Q: The target is a RimI-like ribosomal protein S18 acetylase from Kribbella.

Target sequence: MSDVDGLVIERHDAISTAKLRDDILPVYAASHDDQMYDPWFHPDQFWERLVDLYLPGRDFELVAGRIAGVVVGYAFGSPRDQHGAIWDDLHSAYPGWGLPAESEPLYMFREFATDPEHQRKGVGRRVHDALLEGRPEPAAELLVRKDNVPAQAAYRSWGWVQLGEKQPFPDSPVFDRLVLNLRPA

Starting minibinder: MKTLEEAERYAMEHGSPEDQRRFARNLAFFLGQGGDVGSDDEAAYKALEVLAEKTGDPALKAFLAQR

Computed backbone of the complex, before any changes:
Amino acid sequence: MSDVDGLVIERHDAISTAKLRDDILPVYAASHDDQMYDPWFHPDQFWERLVDLYLPGRDFELVAGRIAGVVVGYAFGSPRDQHGAIWDDLHSAYPGWGLPAESEPLYMFREFATDPEHQRKGVGRRVHDALLEGRPEPAAELLVRKDNVPAQAAYRSWGWVQLGEKQPFPDSPVFDRLVLNLRPA
Amino acid sequence: MKTLEEAERYAMEHGSPEDQRRFARNLAFFLGQGGDVGSDDEAAYKALEVLAEKTGDPALKAFLAQR
């Protein structure tokens, strides 16, 4: 039985996700309300990035959680091919994970948001787990702001661990880079 | 559904200078958060080089310099 009564999990490919603007943006806006001083976080700019950059990705998937027909949480990602530094970093930091010597694609967990009124009630965990369920990649990767205390705590409680930091663009925040073993023993 | 190459071409051909700068910064962030993926990355970096020259954006030049 689900920890969250009435939660319905939906899976969407890129074509289906493109039709969900009015379902997703309210959750995005509510979960980023304190960041609206920065145009980067404006809902229209987020949607532009999704459409232009993320939806074209191989095997794009979005998981949405609905209660009473309303999206209250979502996550999306796609695999990415890896050649080079992160594979070496994983072997150095987590030799006990038993990753193969030859690099394999990693799963990029790109976005995760929960309606603030449903946070810490299991919606986020259900959406997170549904996106990663059945993924063939050996590990997943995400970036999270250092000051996003609730997300940091949630990710760590779900088994994500540190693999350094990353500043994707010169005027972006420095993010923590977290990784998750998708093939635990 | 449009490809990343189609989005790049649209921004270059039809975008205002503001649109081009915004697209280029979005593309740079996308590459920076996971930019070591195959041939799509190579095409994207080439497009970003063109947009950095066209817009004159110092942040884009700094990004490209640290590759």
């Amino acid at each position: 039985m689900s920890d969250v009564d009435g939660l319905v999990i939906e899976r969407h490919d890129a074509i289906s996700t493109a039709k969900l603007r009015d379902d997703i943006l309210p959750v995005y806006a509510a979960s980023h309300d304190d960041q609206m001083y920065d145009p980067w976080f404006h809902p229209d700019q987020f949607w532009e990035r999704l459409v232009d950059l993320y939806l074209p990705g191989r095997d794009f998937e979005l998981v949405a959680g609905r209660i009473a027909g309303v999206v209250v949480g979502y996550a999306f990602g796609s695999p990415r091919d890896q050649h080079g530094a992160i594979w070496d970093d994983l072997h150095s930091a987590y030799p006990g994970w038993g990753l193969p010597a030859e690099s394999e694609p990693l799963y990029m967990f790109r976005e995760f948001a929960t309606d603030p009124e449903h946070q810490r009630k299991g919606v986020g965990r259900r959406v997170h787990d549904a996106l990663l369920e059945g993924r063939p990649e050996p590990a997943a990767e995400l970036l999270v702001r250092k000051d996003n205390v609730p997300a940091q705590a949630a990710y760590r409680s779900w088994g994500w661990v540190q693999l350094g930091e990353k500043q994707p663009f010169p005027d972006s925040p420095v993010f923590d880079r977290l990784v998750l073993n998708l093939r635990p023993a | 559904m449009k490809t990343l190459e189609e989005a790049e071409r649209y921004a270059m051909e039809h975008g205002s200078p503001e649109d081009q700068r915004r697209f280029a910064r979005n593309l740079a962030f996308f590459l920076g958060q996971g930019g070591d993926v195959g041939s799509d990355d190579e095409a994207a970096y080439k497009a970003l080089e063109v947009l950095a020259e066209k817009t004159g954006d110092p942040a884009l030049k700094a990004f490209l310099a640290q590759r």

A: All structures and outcomes here are computed predictions, untested by experiment.

Q: How does binding shift with the binder mutations Phe23 to Gln, Gln33 to Ile and Ala59 to Ser?

A: It is predicted to shift downward. Position 23 stops packing on target Asp52, and Ile33 trades a hydrogen bond to target Tyr54 for nonpolar contacts. Ser59 hydrogen-bonds to target Asp171, but the binder's N-terminus loses its hold. The starting design stays.

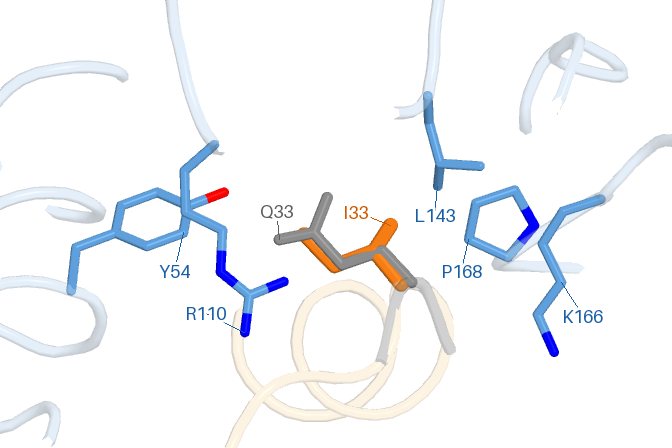
Gln33 to Ile near target Tyr54, Arg110 and Pro168, with the old side chain gray, the new orange and target residues blue. These views use one predicted model apiece and draw its polar contacts as dashes; some don't hold up in repeat predictions, and the text doesn't count them.

Q: Are Ala7 to Lys and Phe29 to Tyr a help or a hindrance?

A: Neither, in the prediction, so they are not kept. Lys7 forms a salt bridge with target Asp52 while binder Lys2 loses its own, perhaps an even exchange. Tyr29 keeps the ring's packing on target Trp40 and Pro168, though not Phe175.

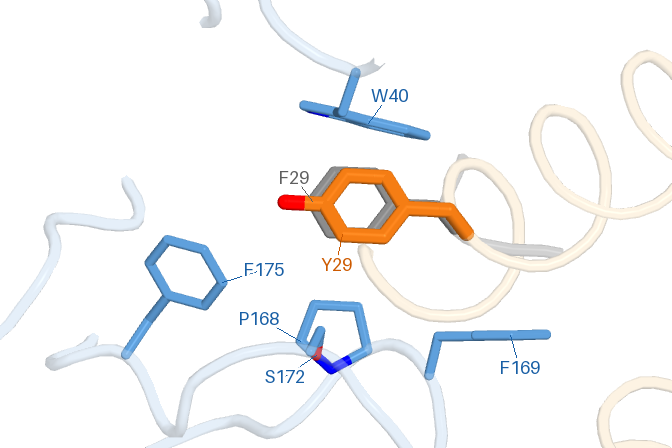
Phe29 to Tyr near target Trp40, Pro168 and Phe175.

Q: Is binding diminished by Met1 to Val?

A: No, predicted binding is enhanced. At the binder's N-terminus, valine retains methionine's contacts with target Ala14 and Leu55 and adds Ile15. A compact, branched side chain seems to suit this nonpolar patch. This becomes the best design so far.

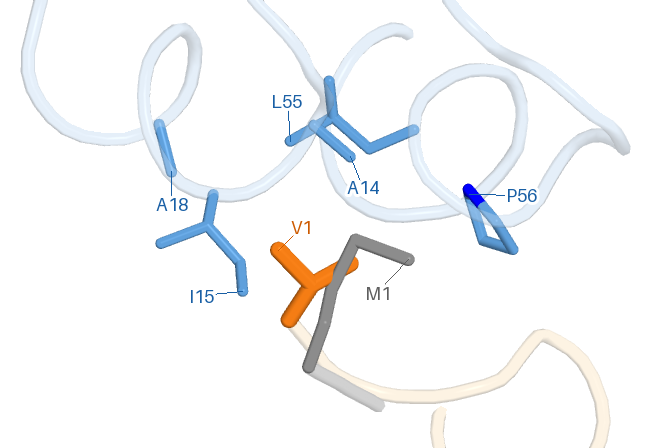
Met1 to Val near target Ala14, Ile15 and Leu55.

Q: Is binding lower or higher after Phe29 to Tyr and Ala59 to Pro?

A: Essentially the same, as modelled, and neither is kept. Tyr29 has the same partners as phenylalanine, and Pro59 rests on target Phe169 as alanine does. The added hydroxyl appears tolerated, without evident benefit.

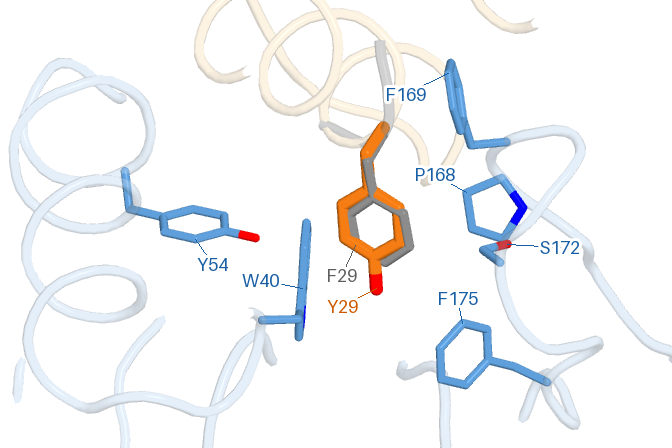
Phe29 to Tyr near target Trp40, Ser172 and Phe175.

Q: How does binding shift with Arg25 to Gln and Ala28 to Thr, in the binder's second helix?

A: Sharply downward, by prediction, so both are dropped. Arg25 lies against target Phe169 and forms a salt bridge with Asp171. Neutral glutamine gives up both and hydrogen-bonds to target Gln45, while Thr28 still touches Phe169. Losing arginine is a plausible cause, though the mutations are not separated.

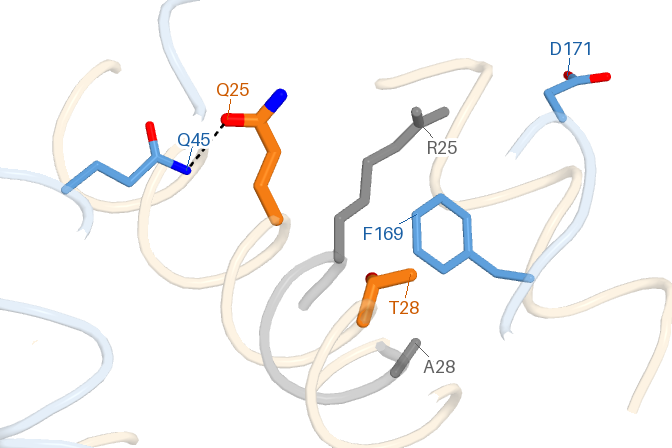
Arg25 to Gln and Ala28 to Thr near target Gln45, Phe169 and Asp171.

Q: What is your verdict on Val1 to Met with Gly32 to Asn?

A: A predicted hindrance, so Val1 and Gly32 stay. Methionine again misses target Ile15, consistent with the earlier comparison. Asn32 preserves the backbone hydrogen bond to target Lys166 and adds packing on it and Pro168, but its own effect is unclear.

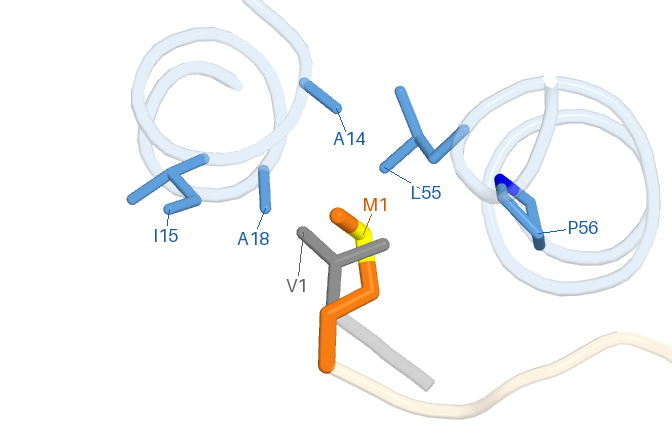
Val1 to Met near target Ala14, Ile15 and Leu55.

Q: Is binding diminished by Val37 to Ile and Ala59 to Met?

A: Yes, it is predicted to be, and both are discarded. Val37, in a binder loop, touches target Asp81, whereas isoleucine finds no lasting partner. Met59 reaches beyond target Phe169 to Pro170 and Asp171, so broader contact there does not ensure a better design.

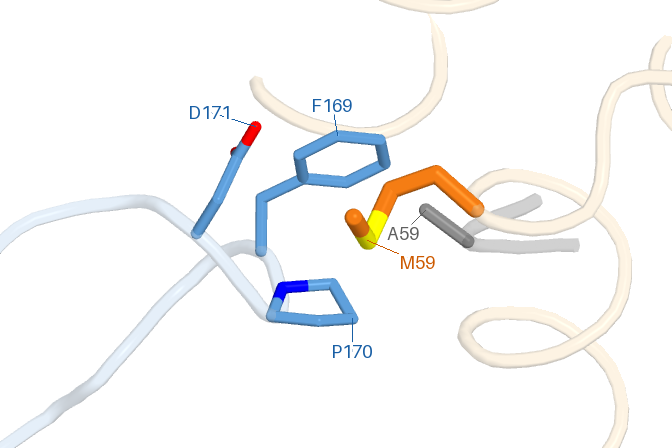
Ala59 to Met near target Phe169, Pro170 and Asp171.

Q: Is binding lower or higher after Asn26 to Asp?

A: Neither; predicted binding is about level, and Asn26 stays. Aspartate still lies against target Arg49, without forming a salt bridge. It gains a hydrogen bond to target Trp40, perhaps offset by binder Gly32 losing its bond to target Lys166.

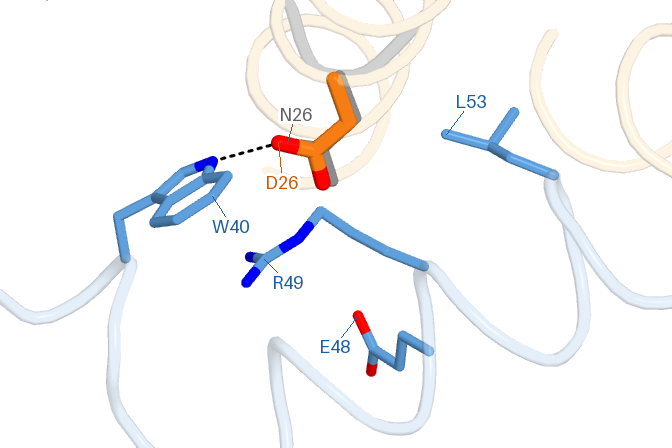
Asn26 to Asp near target Trp40 and Arg49.

Q: How does binding shift with Ala7 to Leu and Phe29 to Trp?

A: Downward, in the prediction, so neither is retained. Both larger side chains keep their old partners, but target Asp52 loses binder Lys2 and Phe23, and Val1 leaves target Ile15. The extra bulk may disturb neighbouring contacts.

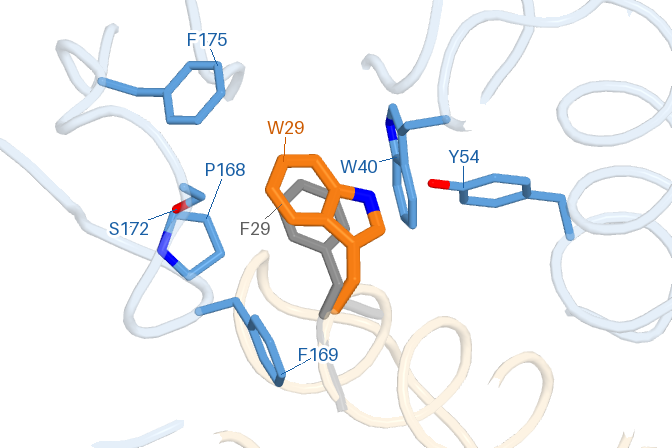
Phe29 to Trp near target Trp40, Pro168 and Phe175.

Q: Do Gly35 to Met and Val37 to Tyr help or hinder?

A: They are a predicted help, giving a new best design so far. Gly35 only grazes the target, whereas methionine packs against its Tyr54 and Arg110. Tyr37 leaves target Asp81 to lie on Leu53, Pro56 and Gly57, hydrogen-bonding to the Leu53 backbone. Binder Phe23 and Leu27 also settle on Leu53. Together, the larger side chains probably anchor this loop.

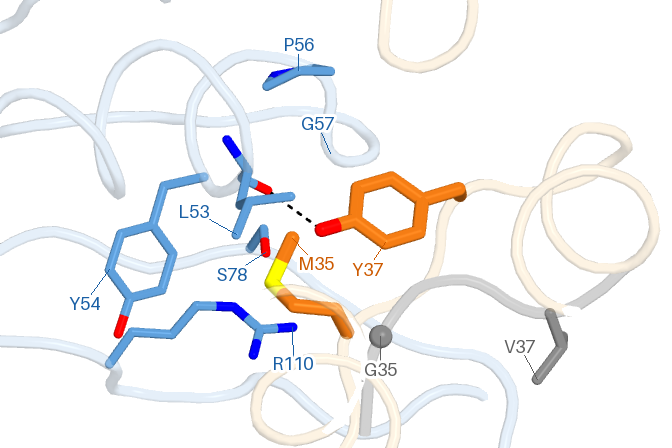
Gly35 to Met and Val37 to Tyr near target Leu53, Tyr54, Pro56 and Arg110, with the old binder overlaid on the new pose.

Q: Is binding diminished by Ala7 to Leu, Phe30 to Met and Gln33 to Ala?

A: Yes, modelled binding falls, and none is kept. Met30 still covers target Arg49, Leu53 and Tyr54, and Ala33 still touches target Pro168. However, binder Val1 loses packing and Lys2 its salt bridge. Both Leu7 mutants show such losses, suggesting that leucine crowds the N-terminus.

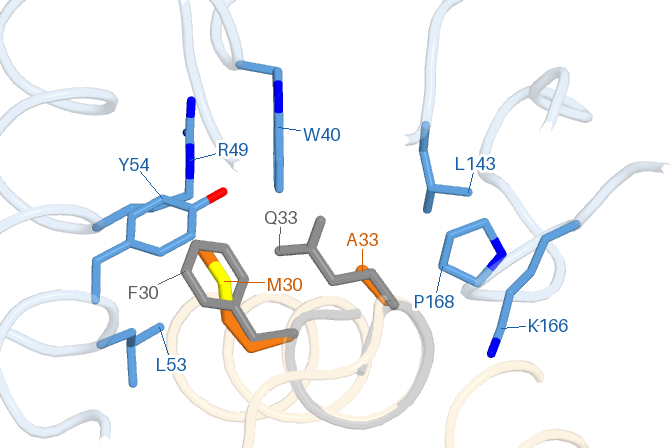
Phe30 to Met and Gln33 to Ala near target Leu53, Tyr54 and Pro168.

Q: Is binding lower or higher after Met35 to Ser, Tyr37 to Trp and Ala59 to Gly?

A: Much lower, as computed, so all are dropped. Ser35 abandons target Tyr54 and Arg110 for Ile86 and Glu141. Trp37 loses tyrosine's hydrogen bond and packing, merely brushing target His83, and Gly59 hardly reaches target Phe169. The binder loop appears to lose its anchorage.

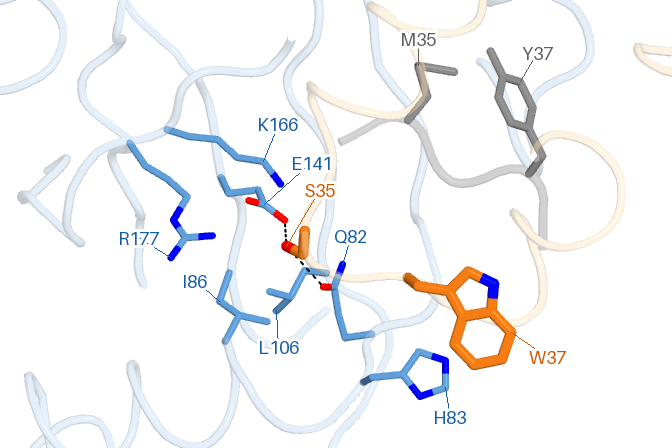
Met35 to Ser and Tyr37 to Trp near target His83, Ile86 and Glu141, with the old binder overlaid on the new pose.

Q: How does binding shift with Gln33 to Tyr and Met35 to Ser?

A: The predicted shift is downward, and neither is carried forward. Tyr33 gains packing on target Met108 and Leu143 and a hydrogen bond to the latter's backbone. Ser35 bonds through its backbone to target Lys166, but seems too short to replace methionine's packing on Tyr54 and Arg110.

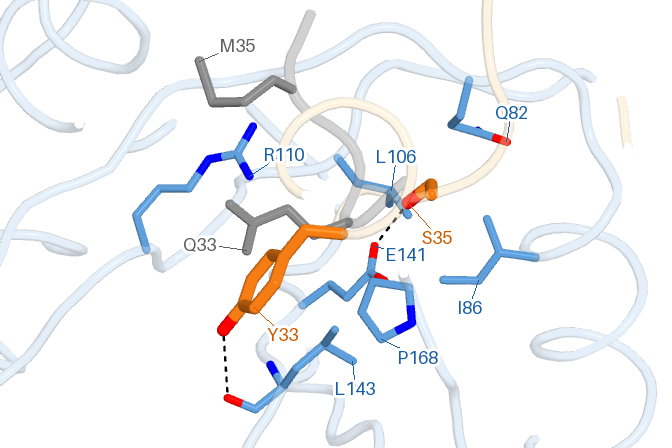
Gln33 to Tyr and Met35 to Ser near target Arg110, Leu143 and Pro168.

Q: What is your verdict on binder Glu5 to Ala, Phe30 to Met and Asp40 to Gln?

A: A help, by prediction, making this the best design so far. Met30 keeps phenylalanine's partners, and binder Gln33 regains its hydrogen bond to target Tyr54. Positions 5 and 40 make no sustained target contact before or after, although both shed negative charge. The contacts do not reveal which mutation matters, and Met30 also appears in an earlier, poorer mutant.

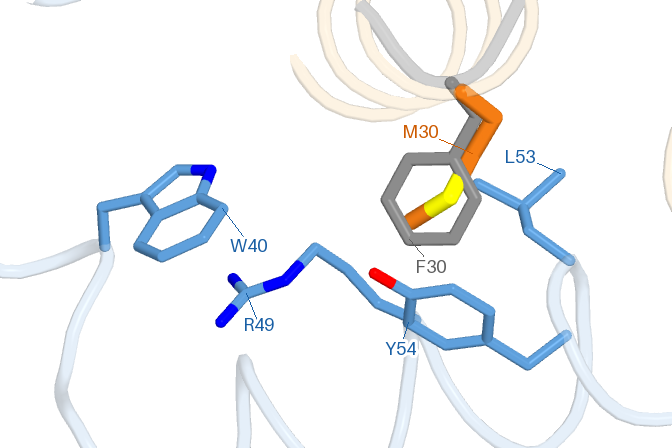
Phe30 to Met near target Arg49, Leu53 and Tyr54.

Q: Is binding diminished by Phe23 to Arg and Met35 to Glu?

A: Yes, greatly in the prediction, so both are discarded. Arg23 exchanges packing on target Leu53 for a salt bridge with Glu48. Glu35 leaves target Tyr54 and Arg110 and only skims Arg80. Charge seems a poor substitute for nonpolar packing here.

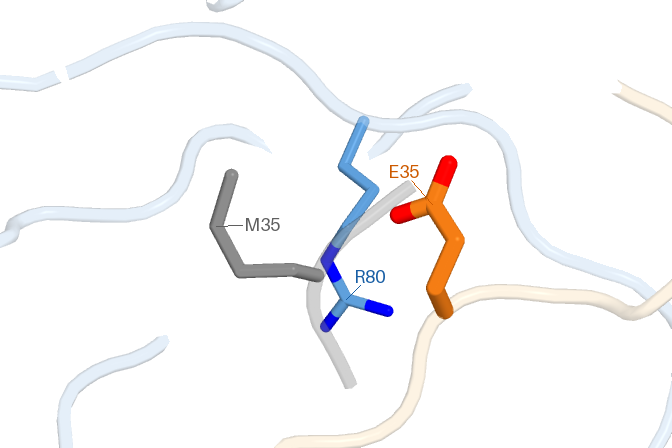
Met35 to Glu near target Arg80, with the old binder overlaid on the new pose.

Q: Is binding lower or higher after Gln33 to Tyr, Met35 to Asp and Gly38 to Val?

A: Far lower, as modelled, and none is kept. Tyr33 leaves target Tyr54 and Pro168 for Met108 and Leu143. Asp35 forms a salt bridge with target Arg110 but loses methionine's packing, while position 38 still has no stable partner. Giving up both contacts with Tyr54 may outweigh the new charge pair.

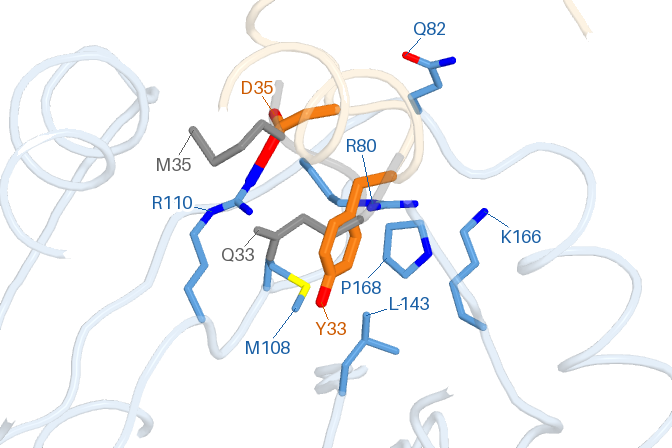
Gln33 to Tyr and Met35 to Asp near target Met108, Arg110 and Leu143.

Q: Which design is best overall?

A: The one carrying Met1 to Val, Glu5 to Ala, Phe30 to Met, Gly35 to Met, Val37 to Tyr and Asp40 to Gln. It is predicted to bind far better than the start, with a confidently modelled interface.

Final sequence: VKTLAEAERYAMEHGSPEDQRRFARNLAFMLGQGMDYGSQDEAAYKALEVLAEKTGDPALKAFLAQR

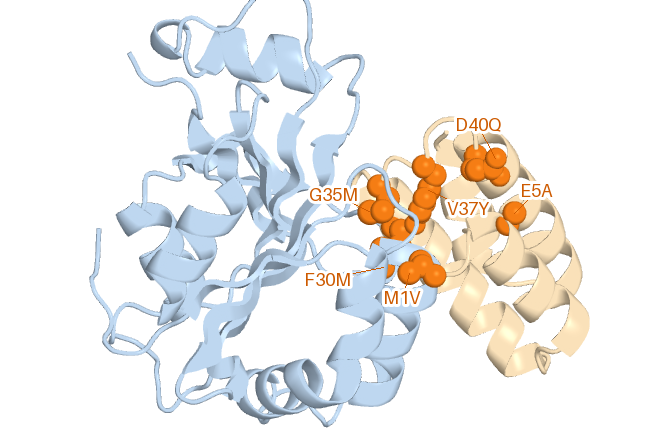
The whole final complex, with the target pale blue, the binder pale orange and side chains that differ from the start as orange spheres.

Q: What does this target want from a binder?

A: The predictions favor nonpolar packing supported by well-placed polar contacts. Around target Leu53 and Tyr54, that means binder Phe23, Leu27, methionine or phenylalanine at 30, a hydrogen-bonding Gln33, a long, uncharged Met35 and an aromatic Tyr37 that bonds to the target's backbone.

Against target Trp40 and the loop containing Phe169, they favor phenylalanine or tyrosine at binder position 29, a positive Arg25 paired with target Asp171, and a small Ala59 alongside Leu60 and Phe63. At the binder's N-terminus, they favor a branched Val1, with Lys2 paired to target Asp52.

They argue against leucine at binder position 7, polar or charged replacements at 23 and 35, and giving up Arg25 or Tyr37, although these warnings all come from combined mutations. New salt bridges that come at the cost of existing packing are not favored.